Interviewer: The target is a BolA-like protein from Cafeteria roenbergensis: MAAAGEEAYTEASIRAALKAKLSPSRLAVVDNSGGCGLSFVMLIVSDGFSGELPLKRQRKVHEALGEEAMAAIHAVEIQALTEAQFQKRHGEGKFPPALIAALQPPLA

The starting binder is a nanobody, numbered sequentially along its chain: QVQLVESGGGLVRTGGSLRLSCAASGSELGRGQYKWYRQAPGLQREWIATILPDGPIFYASSVEGRFTGSRENEETVYLYLNNLEPEDTAVYYCEVYDERTKEQYWGQGTQVTVSS

Computed backbone of the complex, before any changes:
């Protein structure tokens, strides 16, 4: 787990930061380091990404996380999609079940 | 098991340039996210750059415009240090995260010393 004096990041704290900065229509954040806060997989759905290349979307997400999080977290795996892109990939079964289960709001 | 080795550090004058290399050996990596950090004596480790497997590269604001990262292949990345100043003196480390295995690896670092 985190050593003494290190800042710990959680699924909840990361979700809050992303919601505040990106206002996504769907959001999933999963700690894939056994609850240690060292690496996360995230799915961020927003039509604010429309017309933006992957580099710009990645930049927006990293800016929303901030340099302090970038310094502390070993890795983030990010899918930043529009609603249409999300629906297509979901229909193709492209997301791990754990990531879908973590979506907020939950799927109907 | 993967081992990372940084190289290319050395002593340079203010305004000089260096190219650092990070080479992975051992097991093959799947899709690696590479990061560069640096740490000066007595200071906390500072994130410098992130190099994603699909090509996007992100920089800390303190080095943007002066440092450039690149990826040669899945096992080799570089960090070009330009317009070096004494405050850039540090041990520079690379770290890789393998997206397939979820394993992380880092090297022992390479010393960069910038003289006035």
């Amino acid at each position: 787990m985190a050593a003494a004096g290190e800042e710990a990041y959680t699924e909840a704290s990361i979700r809050a930061a992303l919601k505040a900065k990106l206002s996504p229509s769907r959001l999933a954040v999963v700690d894939n380091s056994g609850g240690c806060g060292l690496s996360f997989v995230m799915l961020i759905v927003s039509d604010g990404f429309s017309g933006e290349l992957p580099l710009k979307r990645q930049r927006k997400v990293h800016e929303a996380l901030g340099e302090e999080a970038m310094a502390a977290i070993h890795a983030v795996e990010i899918q930043a999609l529009t609603e249409a892109q999300f629906q297509k990939r979901h229909g193709e079964g492209k997301f791990p079940p754990a990531l879908i289960a973590a979506l907020q709001p939950p799927l109907a | 098991q993967v081992q990372l080795v940084e190289s290319g550090g050395g002593l340079v004058r203010t305004g000089g340039s260096l190219r650092l290399s990070c080479a992975a050996s051992g097991s093959e990596l799947g899709r690696g996210q590479y990061k560069w950090y640096r740490q000066a004596p007595g200071l906390q480790r500072e994130w410098i750059a992130t190099i994603l497997p699909d090509g996007p590269i992100f920089y800390a604001s303190s080095v943007e415009g002066r440092f450039t990262g690149s990826r040669e292949n899945e096992e080799t990345v570089y960090l070009y240090l330009n317009n070096l100043e004494p405050e850039d003196t540090a041990v520079y480390y690379c770290e890789v995260y393998d997206e397939r295995t979820k394993e992380q690896y880092w090297g022992q670092g390479t010393q960069v010393t910038v003289s006035s």

Where do they meet?

Designer: The target offers a helical face, including Leu55, Gln58, Arg59, His62 and Met70, a loop carrying Ile73 and His74, and a strand running from Ala75 to Glu77. The nanobody's CDR2 and framework cover the helices, while CDR1 and CDR3 meet the loop and strand. Every structure and binding effect here is computed, not measured.

Interviewer: How does the nanobody fare with D54E and Q104L?

Designer: It ranks better and becomes the incumbent, the design to beat. In CDR2, Glu54 grazes the target's Gln58, whereas Asp54 had no steady contact. In CDR3, Leu104 rests against the target's His74 as glutamine did, but with a nonpolar surface. The binder's Leu52 also gains contact with the target's His62. Neither substitution can take sole credit.

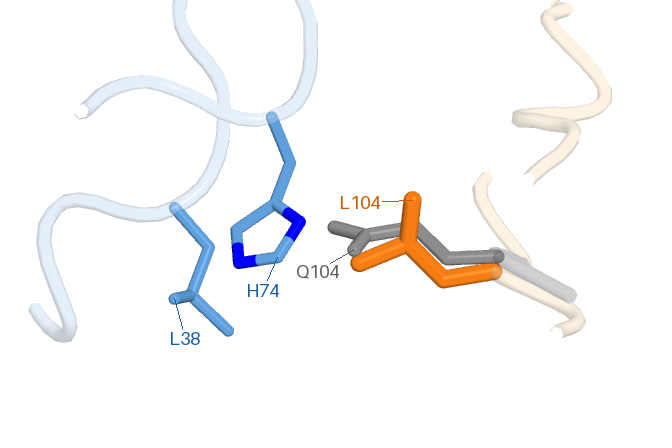
Q104L beside the target's Leu38 and His74, with the old side chain gray, the new one orange and target residues blue. In every panel, a dashed line is a polar contact in that particular model; the text follows the consensus of the predictions, so the two can differ.

Interviewer: What about F58Y in CDR2?

Designer: Predicted affinity decreases. Phe58 lies against the target's Arg59, His62 and Met70, while the tyrosine candidate cannot be placed reliably. The added hydroxyl may be hard to accommodate there.

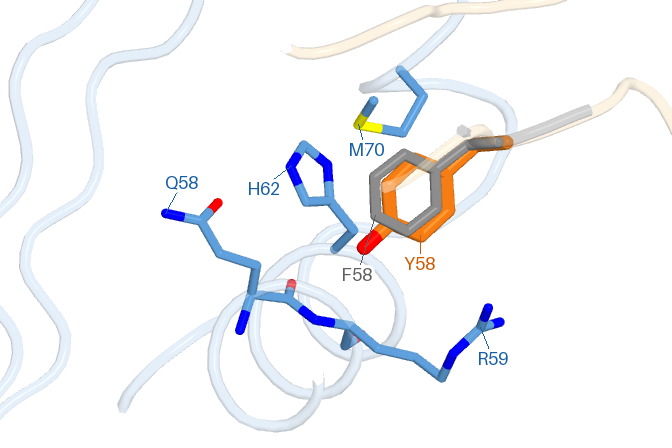
F58Y with the target's Gln58, Arg59, His62 and Met70.

Interviewer: And Y97S in CDR3?

Designer: A large predicted loss. Tyr97 hydrogen-bonds to the target's Asn32 and Glu77 and covers Ser39, Ala75 and Glu77. The serine candidate's position is uncertain; it keeps a hydroxyl but presumably lacks the ring's reach and surface.

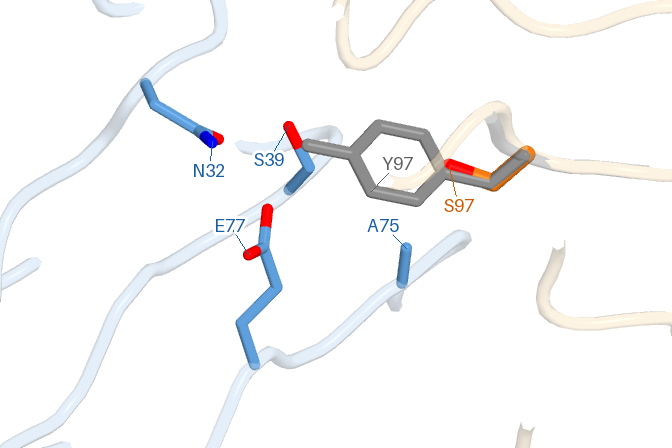
Y97S laid onto the incumbent's pose, with the target's Asn32, Ser39, Ala75 and Glu77.

Interviewer: What happens next door, with D98L?

Designer: It is predicted to be advantageous and is carried forward. Neither aspartate nor leucine touches the target steadily, so contacts don't explain the gain.

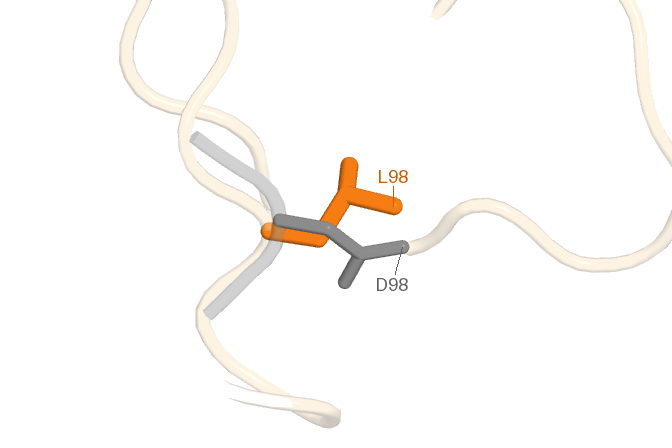
D98L, with no target residue close enough to draw.

Interviewer: Suppose Q33N, P56Y and Y97F come together?

Designer: That candidate ranks far worse. In the incumbent, Gln33 of CDR1 hydrogen-bonds to the target's Val76 backbone, Pro56 touches its Leu55, and Tyr97 bonds to its Asn32 and Glu77. With no dependable model of the new complex, blame cannot be apportioned.

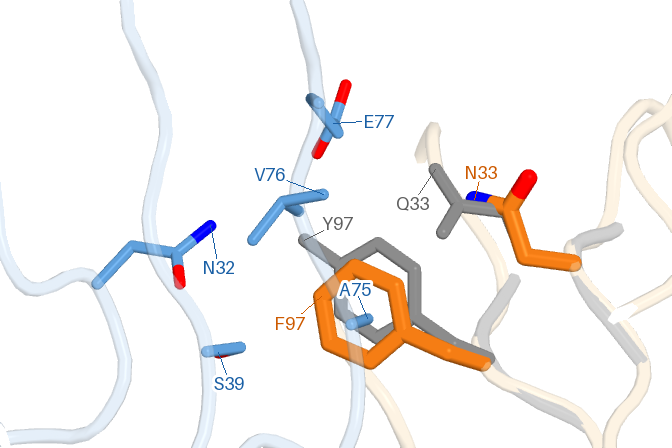
Y97F and Q33N laid onto the incumbent's pose, with the target's Asn32, Ser39, Ala75, Val76 and Glu77.

Interviewer: How about Q33N with E103Q?

Designer: The pair is predicted to diminish binding sharply, and the binding mode is unclear. Glu103 in CDR3 has no steady target contact, so suspicion falls on the shorter Asn33 missing the target's Val76 backbone, though that substitution isn't isolated.

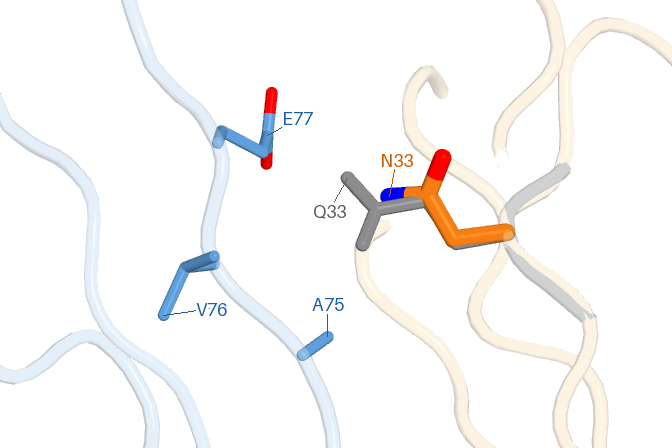
Q33N laid onto the incumbent's pose, with the target's Ala75, Val76 and Glu77.

Interviewer: What does E99D do in CDR3?

Designer: It is predicted to be very damaging. Glu99 leans on the target's Glu77 despite their like charges, and the aspartate candidate has no trustworthy placement. Perhaps the shorter side chain sacrifices packing while keeping the repulsion.

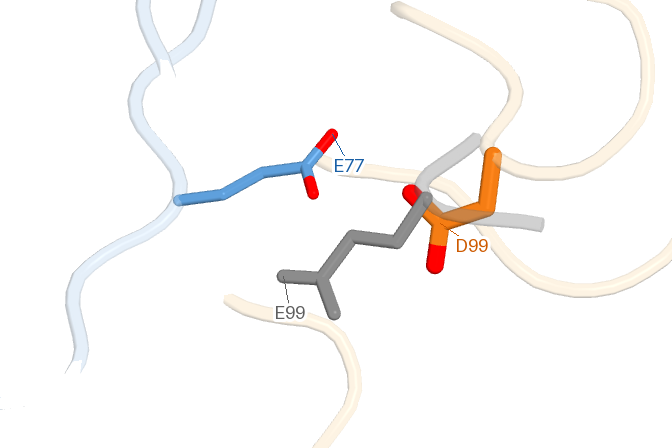
E99D with the target's Glu77.

Interviewer: And G55R in CDR2?

Designer: Predicted affinity decreases steeply. The binder's Gly55 only brushes the target's Leu55, and with arginine the arrangement is uncertain. There may be too little room, or the loop may need a backbone shape that glycine adopts easily.

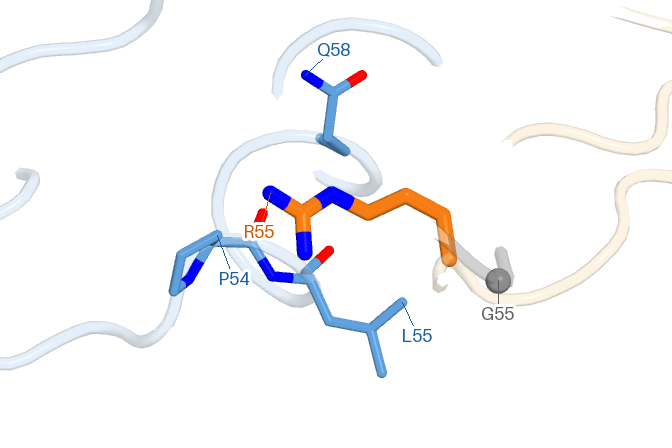
G55R laid onto the incumbent's pose, with the target's Pro54, Leu55 and Gln58.

Interviewer: What comes of combining K35R, P56L and F58M?

Designer: A predicted gain, and all three enter the incumbent. In CDR1, Lys35 hydrogen-bonds to the target's backbone at Met70, Ile73 and His74. Arg35 bonds at Met70, Ala71 and Ile73 and still lies against His74; its broad donor group plausibly suits the carbonyls at a helix end. Leu56 extends proline's contact with the target's Leu55 to Gln58 and Arg59. Met58 keeps the target's His62 and Met70 but loses Arg59. Individual contributions are unresolved.

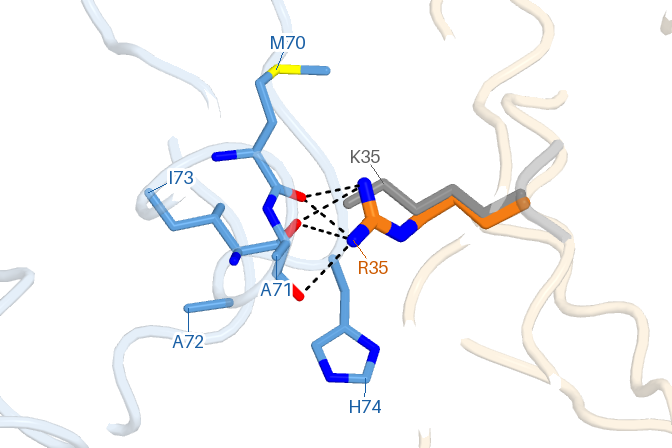
K35R with the target's Met70, Ala71, Ala72, Ile73 and His74.

Interviewer: What if M58F restores the phenylalanine?

Designer: That is predicted to boost binding, and it is kept, so the previous gain apparently came despite methionine. Both side chains touch the target's His62 and Met70, and the binder's Leu52 actually loses His62. A rigid ring without a hydroxyl may simply fit this patch best.

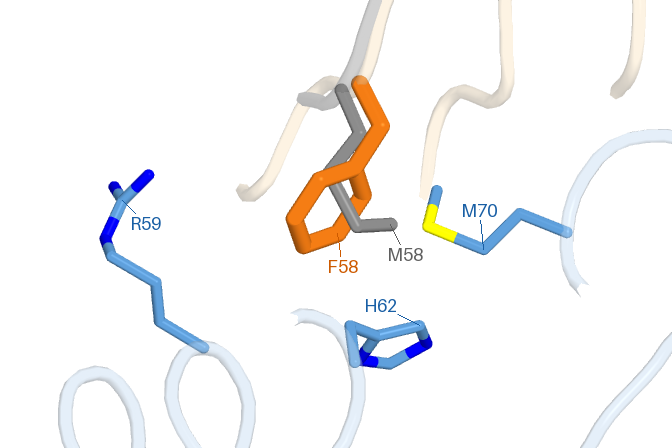
M58F with the target's Arg59, His62 and Met70.

Interviewer: How does R35D compare?

Designer: It ranks far worse, with no convincing bound position. Aspartate is short and negative, and cannot donate arginine's hydrogen bonds to the target's Met70, Ala71 and Ile73 carbonyls, which likely explains the loss.

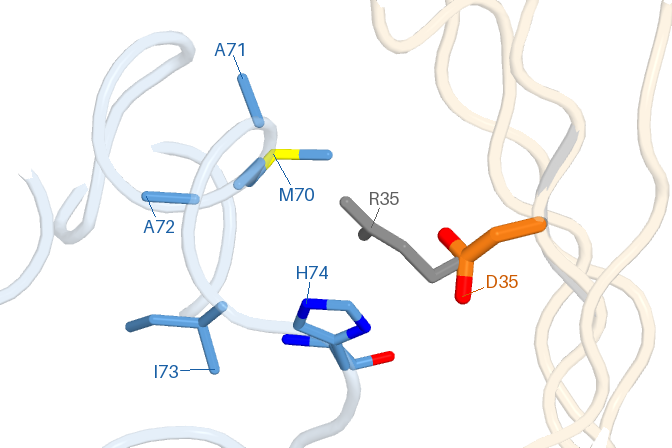
R35D laid onto the incumbent's pose, with the target's Met70, Ala71, Ala72, Ile73 and His74.

Interviewer: And Q33N alongside R35K?

Designer: The predicted loss is large. Asn33 trades the target's Val76 backbone for that of His74 and touches Ala75, while Lys35 misses the bond to Ala71. The binder's Leu52 regains the target's His62, but Tyr97 stops packing against Glu77 and Leu104 loses its contact with Leu38. The interface seems to shift, and either substitution could be responsible.

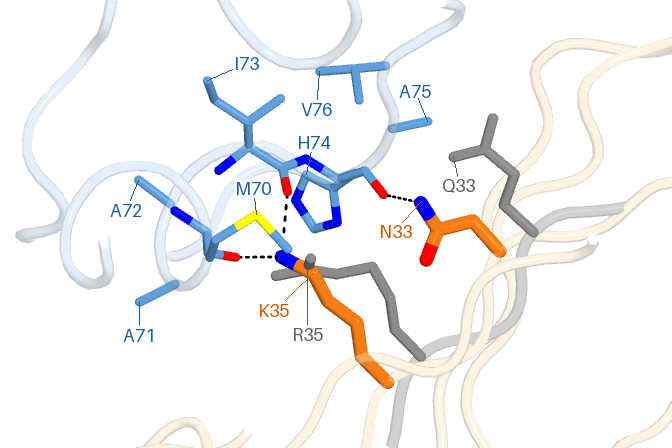
R35K and Q33N with the target's Met70 through Val76.

Interviewer: What about L56Y on its own?

Designer: It is predicted to be strongly damaging. Leu56 nestles against the target's Leu55, Gln58 and Arg59, whereas tyrosine merely skims Leu55. The long, flat ring probably cannot settle where a compact aliphatic side chain does.

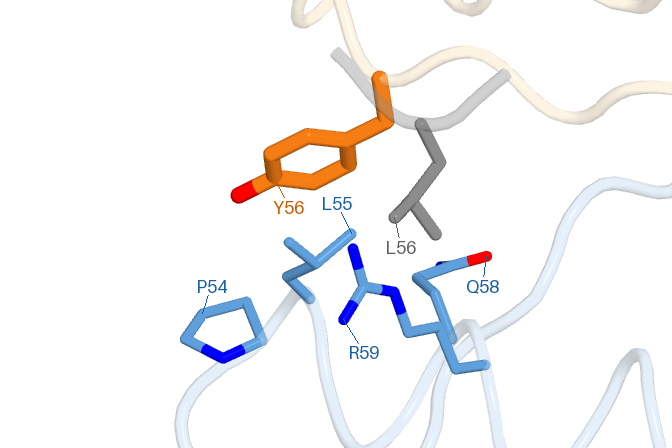
L56Y with the target's Pro54, Leu55, Gln58 and Arg59.

Interviewer: How do Y97F and T101S do together?

Designer: Predicted affinity decreases greatly. Phe97 still touches the target's Ala75 and Glu77, but loses Ser39 and the hydrogen bonds to Asn32 and Glu77. The binder's Glu99 also stops packing against Glu77. Residue 101 in CDR3 has no steady contact either way, so the missing tyrosine hydroxyl is the likelier cause.

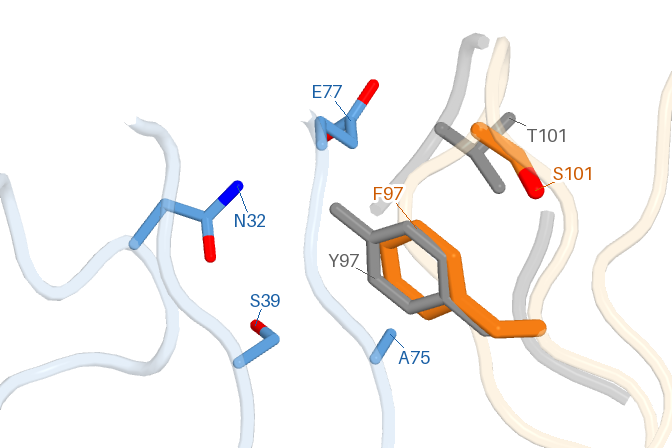
Y97F and T101S with the target's Asn32, Ser39, Ala75 and Glu77.

Interviewer: And E54K with L104A?

Designer: That candidate ranks far worse and cannot be positioned with confidence. In the incumbent, Glu54 now touches the target's Leu55, and Leu104 its Leu38 and His74. Lysine reverses the charge near a helix carrying Arg59, and alanine removes nonpolar surface; either might matter.

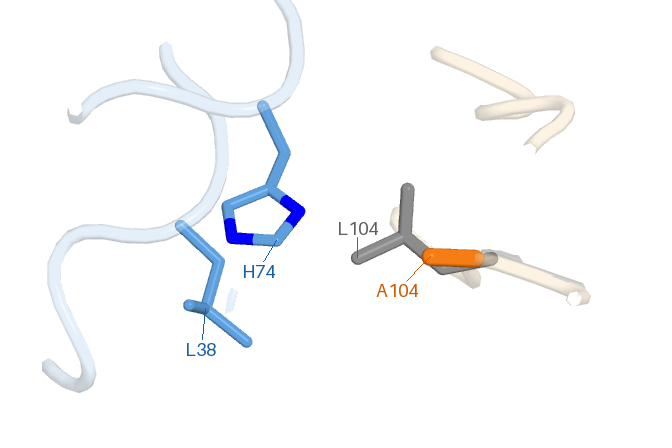
L104A laid onto the incumbent's pose, with the target's Leu38 and His74.

Interviewer: What does Q33K give?

Designer: A heavy predicted loss, with the binding mode in doubt. Glutamine's neutral amide can both donate and accept hydrogen bonds. Lysine is longer, charged and only a donor, so it may not reproduce the bond to the target's Val76 backbone.

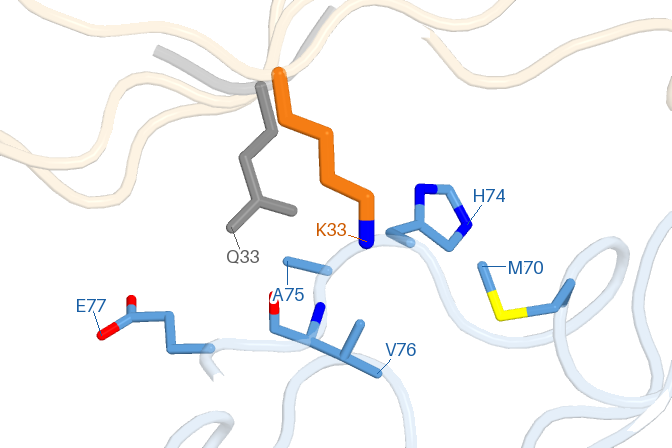
Q33K with the target's Met70, His74, Ala75, Val76 and Glu77.

Interviewer: Which design is best overall?

Designer: The incumbent carrying K35R, D54E, P56L, D98L and Q104L, with Phe58 restored. It ranks far better than the start, and its predicted interface is confident: QVQLVESGGGLVRTGGSLRLSCAASGSELGRGQYRWYRQAPGLQREWIATILPEGLIFYASSVEGRFTGSRENEETVYLYLNNLEPEDTAVYYCEVYLERTKELYWGQGTQVTVSS

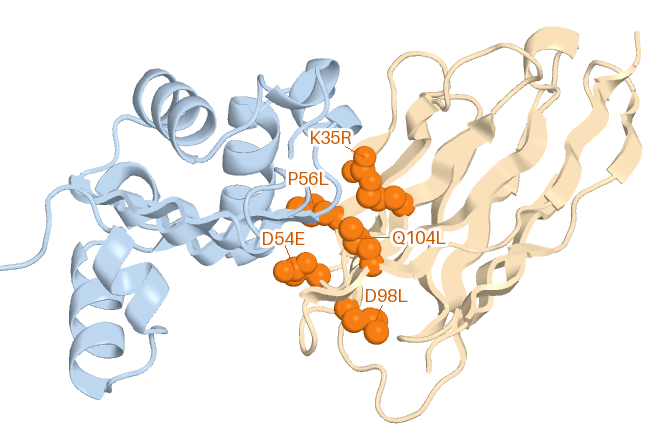
The final complex, target pale blue and binder pale orange, with side chains that differ from the start as orange spheres.

Interviewer: So what does this target want from a binder?

Designer: The predictions favor hydrogen bonds to its exposed backbone: glutamine at binder position 33 for Val76, and a long, positive donor at 35, arginine in the best design, for Met70, Ala71 and Ile73. Position 97 calls for tyrosine, apparently for both ring and hydroxyl. Nonpolar packing comes from the binder's Leu56 and Phe58 on the helices and Leu104 by the target's Leu38 and His74. Glu54 and Leu98 accompany predicted gains, though Leu98 makes no steady contact.

Other contacts persist without being tested by substitution: the binder's Trp47 and Ser61 meet the target's Glu67, Glu95 bonds to its His74, and Lys102 forms a salt bridge with its Glu77.

In the binder, the predictions argue against tyrosine at 56 or 58, arginine replacing Gly55, aspartate at 35 or 99, serine at 97 and lysine at 33. Even the conservative-looking Q33N and Y97F appear only in candidates that rank far worse.